# Fitting a nanobody to a HigA antidote protein

How does a binder grip a surface where oily side chains sit among charges of both signs? The helices and loops of this site present leucines and aromatic rings beside glutamates, a lysine and an arginine. A partner has to cover the nonpolar groups without leaving the charged ones in poor company.

The target is a HigA family addiction module antidote protein from Betaproteobacteria: MGRGVSAAVPVRARAAGPGRPRARREPVHPGYFLDSRYLKPLKLTQLALAEELGISRRRVNELIRGKRGVSPDTAVRLAAYFRTEPEFWMQLQMAWDVHQAMKALK

The starting binder is a nanobody: QVQLAESGGGLVQPGGSLRLSCSASGGTYRIIVMGWYRQAPGKQRELVASIAMRTGKSTNYADSVKGRFTISRDNVEKRVYLEMNNLKPEDTAVYYCNALTPSGEYWGQGTQVTVSS

Every structure and outcome below is computed, and none has been confirmed by experiment. Residues are numbered sequentially along each chain, not by an antibody scheme. Each candidate is built from and compared with the incumbent, the best design so far, and all mutations are in the binder.

## 1. V33I/K57R

V33 in CDR1 rests against target L44, while K57 in CDR2 only grazes target E51. Which way does affinity move with V33I/K57R?

Prediction: Sharply downward.

The candidate has no reliable bound arrangement, so its contacts cannot be read. Both mutations preserve chemical class but add bulk. Crowding is possible, though neither can be singled out.

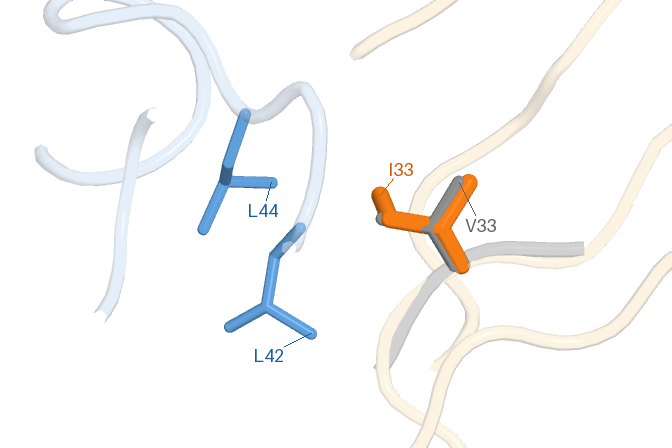
V33I beside target L42 and L44, with the old side chain gray, the new one orange and target residues blue. Here and below, any dashes link polar atoms that lie close in one sampled model; some don't hold up in repeat predictions, and the text doesn't count them.

## 2. R30Y/V33I

R30 in CDR1 lies against target Y81 and R83, bringing two positive charges close together. V33 touches target L44. Will R30Y/V33I let the binder engage more strongly?

Prediction: No, much less strongly.

Y30 keeps both neighbors and hydrogen bonds to the backbone of target Y81, and I33 still meets target L44. Binder R54, however, loses its backbone hydrogen bond to target E52. These contacts hardly explain so large a drop. V33I is common to both candidates so far, which makes it a suspect without isolating it.

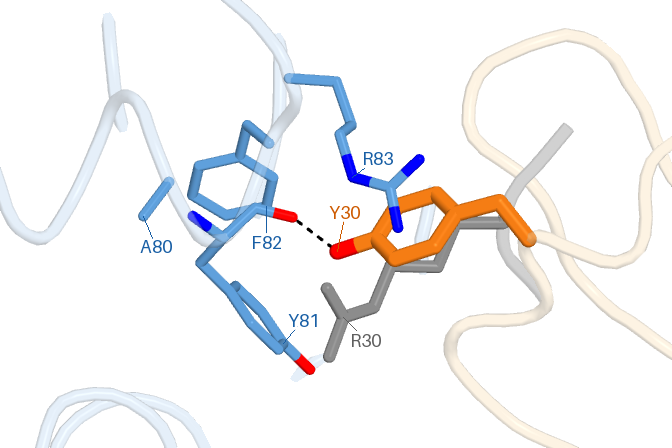
R30Y near target Y81, F82 and R83.

## 3. R54N/S58R

In CDR2, R54 hydrogen bonds with target E52 and leans on target Y81. S58 sits against target A48 and hydrogen bonds to target E51. Is the interaction likely to be reinforced by R54N/S58R?

Prediction: No, it is likely to be badly undermined.

No dependable complex emerges. Asparagine may be too short to reach the tyrosine, or arginine too large for the serine's place, even with a glutamate nearby.

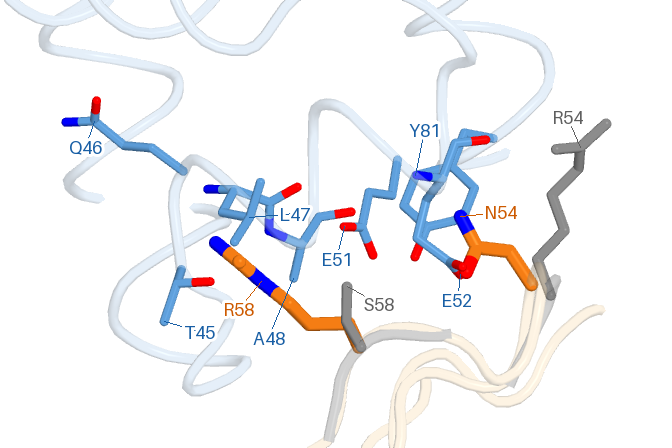
R54N/S58R near target A48, E51, E52 and Y81.

## 4. I32T

I32 in CDR1 nestles among target L42, L44, Y81 and F82. True or false: relative to the incumbent, I32T would favor binding.

Prediction: False; it would strongly disfavor binding.

The binder can no longer be placed with confidence. Threonine is branched like isoleucine, but smaller and polar. It probably underfills this hydrophobic cluster and brings a hydroxyl where partners are scarce.

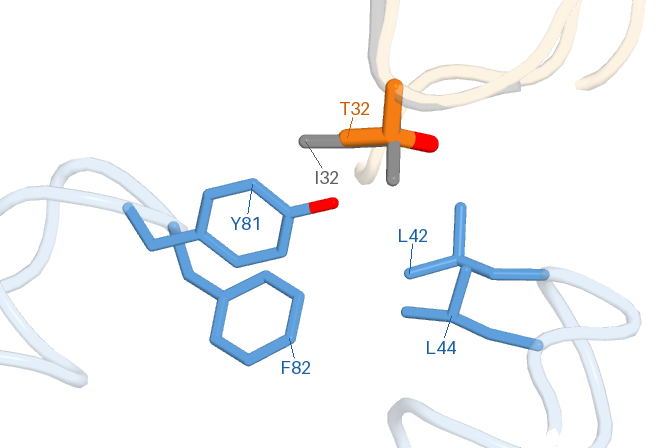
I32T among target L42, L44, Y81 and F82.

## 5. I32V/R54L

I32 occupies that same cluster, and R54 links target E52 and Y81. Suppose I32V/R54L were introduced. What would happen to binding?

Prediction: It would probably weaken greatly.

The bound position is again uncertain. Valine stays nonpolar but gives up a carbon, while leucine removes a positive charge beside a glutamate. Either could be responsible.

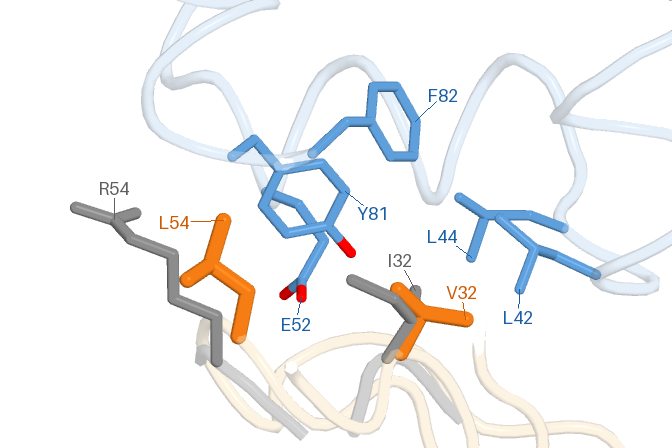
I32V/R54L with target L42, L44, E52, Y81 and F82.

## 6. Y29S/R30G

Y29 in CDR1 just brushes target R83. R30 presses on target Y81 and R83, with like charges close. Which way does affinity move with Y29S/R30G?

Prediction: Upward, and this candidate becomes the incumbent.

S29 and G30 make only glancing contact with target R83, and binder I32 slips off target L44. A gain despite less contact suggests relief of charge repulsion. Yet R30Y/V33I also removed that charge and fared poorly, so the accompanying mutation or the replacement's shape may matter too.

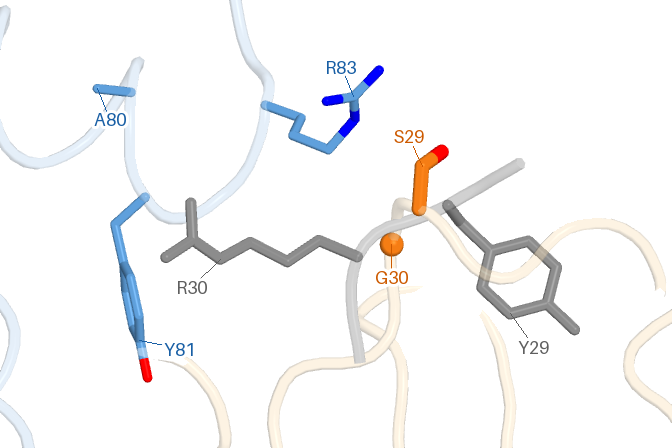
Y29S/R30G near target A80, Y81 and R83.

## 7. A52T

Binder A52 in CDR2 rests on target E52. Will A52T let the binder engage more strongly?

Prediction: Yes, more strongly. A52T joins Y29S/R30G in the incumbent.

T52 keeps the packing and adds a hydrogen bond to target E52, although binder R54 loses its backbone hydrogen bond to that residue. A hydroxyl is a natural partner for a carboxylate, and the trade appears worthwhile.

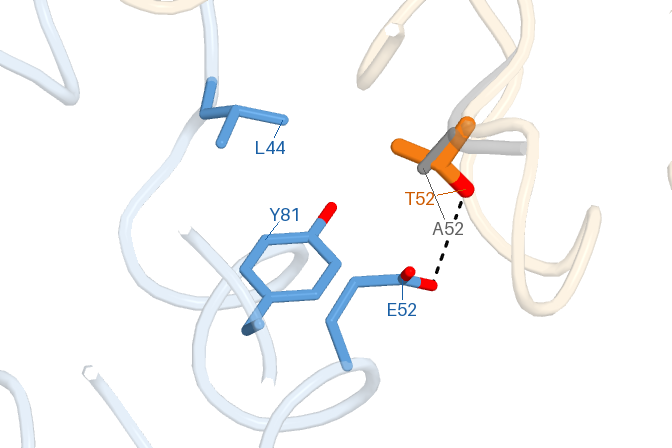
A52T beside target L44, E52 and Y81.

## 8. G56Y/L100P

G56 in CDR2 skims target E52, and L100 in CDR3 lies across target L42 and K43. Is the interaction likely to be reinforced by G56Y/L100P?

Prediction: No, it is likely to be severely undermined.

The model finds no convincing placement. Both mutations could reshape a loop, since glycine permits unusual backbone angles and proline restricts them.

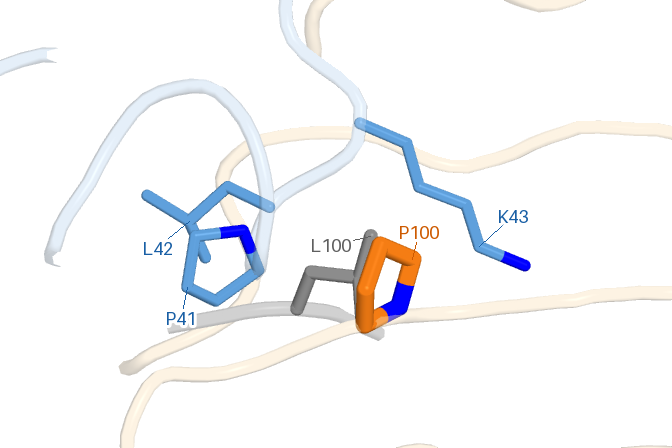
L100P near target P41, L42 and K43.

## 9. G56V

G56 has only its faint contact with target E52. True or false: G56V would favor binding.

Prediction: False; it would strongly disfavor binding.

With no trustworthy complex to inspect, the cause is an inference. CDR2 may need glycine's flexibility or lack of bulk here, which would also fit the result with tyrosine. A residue can matter while scarcely touching the target.

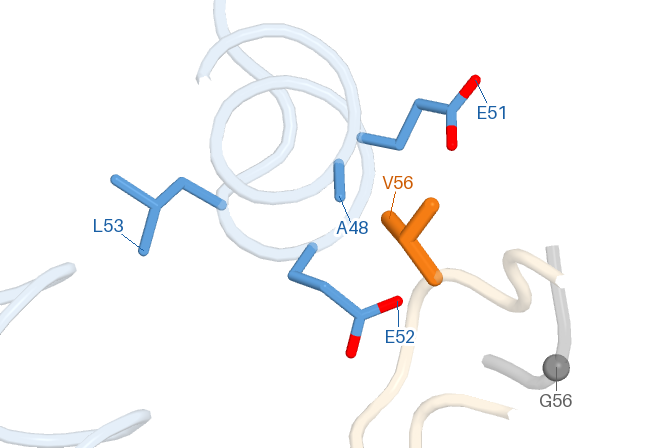
G56V near target A48, E51, E52 and L53.

## 10. T52A/L100K

T52 packs against and hydrogen bonds to target E52, while L100 covers target L42 and K43. Suppose T52A/L100K were introduced. What would happen to binding?

Prediction: It would probably weaken.

A52 keeps the packing but loses the hydrogen bond. K100 still lies on both target residues, presumably through its hydrocarbon stem. Binder Y37 loses a hydrogen bond to target K43, while binder S58 gains one to target E51. Reversing A52T could account for the decline, so the cost of placing lysine beside lysine is unclear.

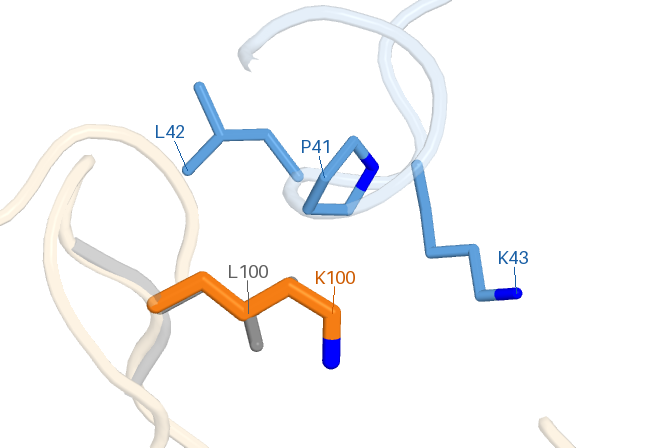
L100K beside target P41, L42 and K43.

## 11. L100N

L100 spans target L42 and K43. Which way does affinity move with L100N alone?

Prediction: Steeply downward.

N100 still touches target L42 but no longer packs against target K43. A short polar amide seems a poor substitute for leucine's nonpolar surface, which can cover both a leucine and a lysine's stem.

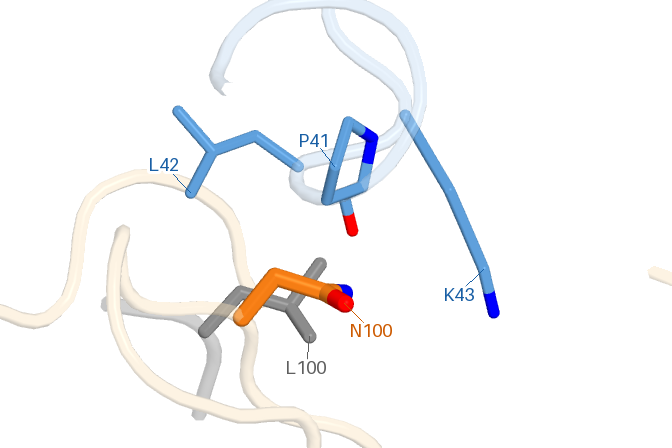
L100N next to target P41, L42 and K43.

## 12. G30I/R54K

G30 hardly reaches target R83. R54 hydrogen bonds to the backbone of target E52 and rests on target Y81. Will G30I/R54K let the binder engage more strongly?

Prediction: Yes, more strongly. Both mutations are carried into the incumbent.

I30 settles against target R83, K54 preserves both of arginine's contacts, and binder I32 picks up packing on target F82. Isoleucine plausibly restores contact without restoring repulsion, but the credit cannot be divided between the two mutations.

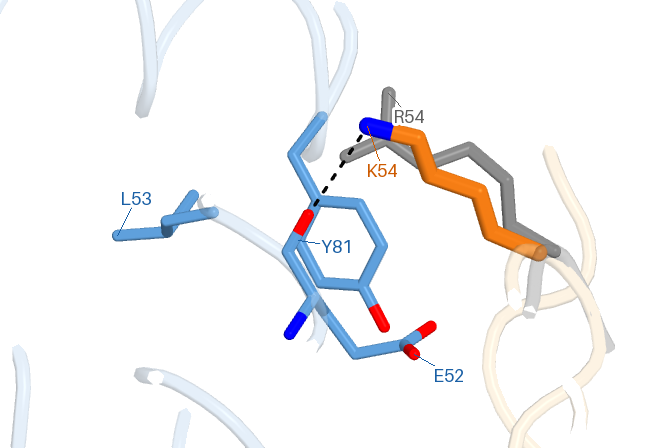
R54K beside target E52, L53 and Y81.

## 13. L100D

L100 still lies over target L42 and K43. Is the interaction likely to be reinforced by L100D?

Prediction: No, it is likely to be heavily undermined.

The candidate lacks a credible docked position. Aspartate might in principle pair with target K43, but binder E105 already does so. As with asparagine, losing nonpolar cover probably matters more.

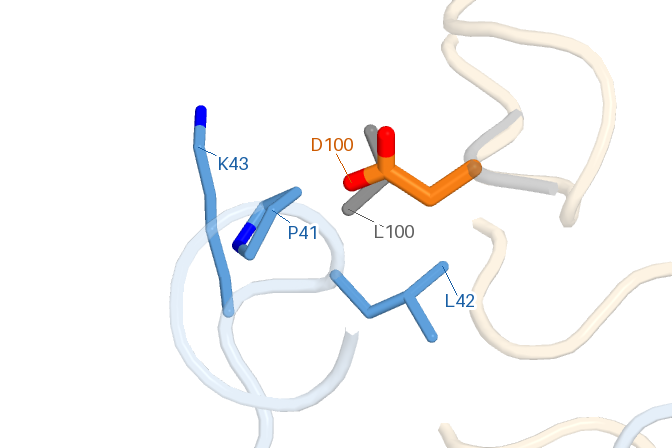
L100D near target P41, L42 and K43.

## 14. L100F

The starting point is again leucine against target L42 and K43. True or false: L100F would favor binding.

Prediction: False; it would markedly disfavor binding.

F100 touches both residues, but the binder shifts. Its Y37 loses the hydrogen bond to target K43, and its P102 leaves target Y38. Hydrophobicity alone seems insufficient: a broad, rigid ring may displace neighbors that a flexible aliphatic chain disturbs less.

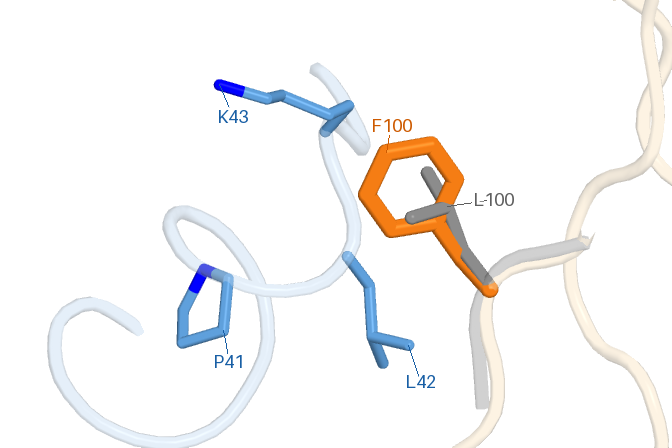
L100F against target P41, L42 and K43.

## 15. S58L

In the incumbent, S58 sits against target A48. Suppose S58L were introduced. What would happen to binding?

Prediction: It would probably weaken a great deal.

No well-defined complex is found. Leucine may be too bulky so close to the target helix, a reading consistent with the earlier candidate carrying S58R.

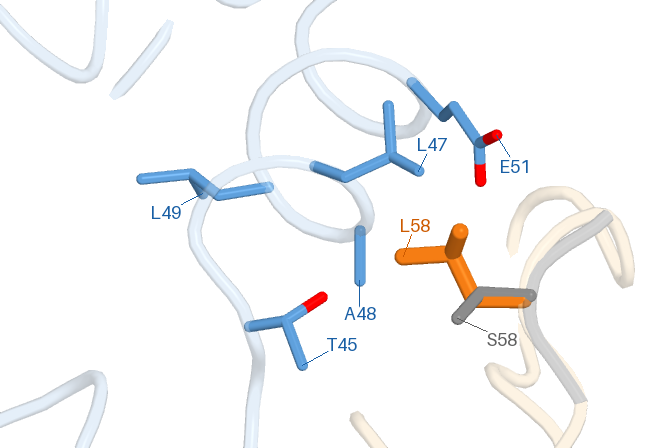
S58L near target T45, L47, A48 and E51.

## 16. P102I/E105D

In CDR3, P102 rests on target Y38, and E105 forms a salt bridge with target K43. Which way does affinity move with P102I/E105D?

Prediction: Downward.

I102 stays on target Y38, but D105 loses the salt bridge and merely grazes target P41 as the binder repositions. Aspartate may be one carbon too short, although replacing the rigid proline could also move the loop.

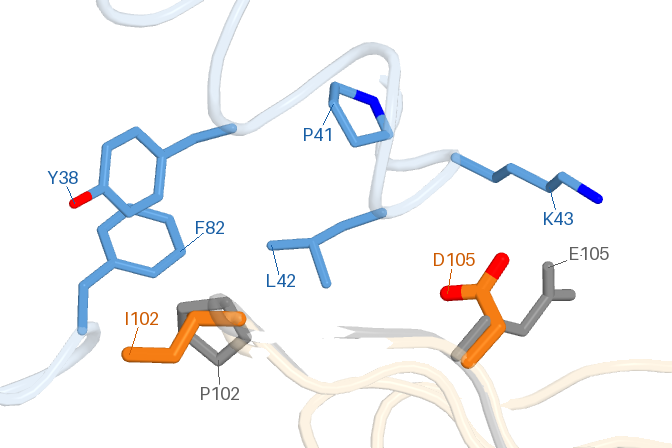
P102I/E105D near target Y38, P41 and K43.

## 17. K54R/S58T

K54 hydrogen bonds to the backbone of target E52 and leans on target Y81, while S58 touches target A48. Will K54R/S58T let the binder engage more strongly?

Prediction: No, far less strongly.

The binder sits differently. R54 leaves target Y81 and bonds to the backbone of target E51 instead, while T58 stays on target A48. Arginine was accommodated in earlier incumbents, so threonine's extra methyl is a plausible cause, though it is not tested alone.

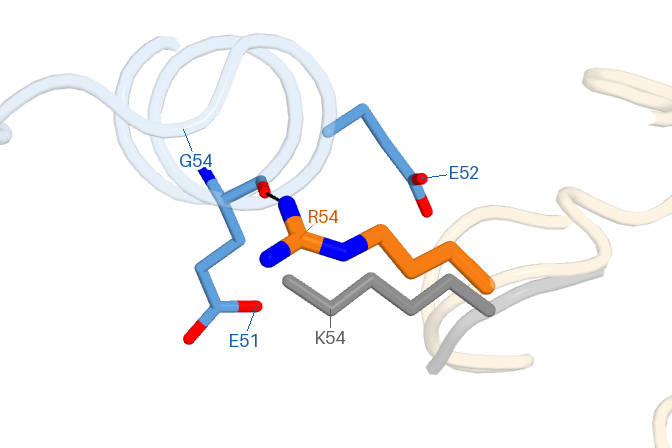
K54R near target E51, E52 and G54.

## What this target wants

The best design is candidate 12, which differs from the start by Y29S/R30I/A52T/R54K. It has a confidently modelled interface and is predicted to bind far better than the starting nanobody.

Its sequence is: QVQLAESGGGLVQPGGSLRLSCSASGGTSIIIVMGWYRQAPGKQRELVASITMKTGKSTNYADSVKGRFTISRDNVEKRVYLEMNNLKPEDTAVYYCNALTPSGEYWGQGTQVTVSS

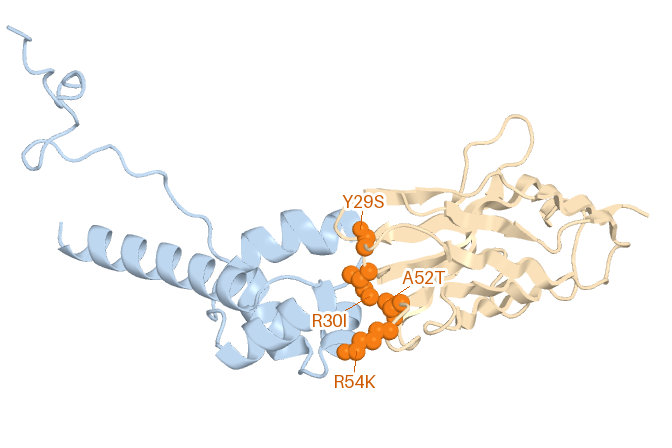
The final complex, with the target pale blue, the binder pale orange and side chains that differ from the start as orange spheres.

The predictions favor an aliphatic core of closely matched size. Binder I32 fills the cluster of target L42, L44, Y81 and F82, V33 adjoins target L44, and L100 covers target L42 and K43. At the edges, P102 rests on target Y38 and uncharged I30 meets target R83.

Around that core, they favor polar partners with the right reach. Binder T52 and T55 hydrogen bond to target E52, and K54 links that residue's backbone with target Y81. Framework Y37 and the full-length glutamate E105 hold target K43.

They disfavor a polar threonine at binder position 32, short polar or aromatic side chains at 100, and bulk in place of G56 or S58. With less certainty, since those mutations come in pairs, they also argue against enlarging V33, shortening E105 or putting a positive charge next to target R83.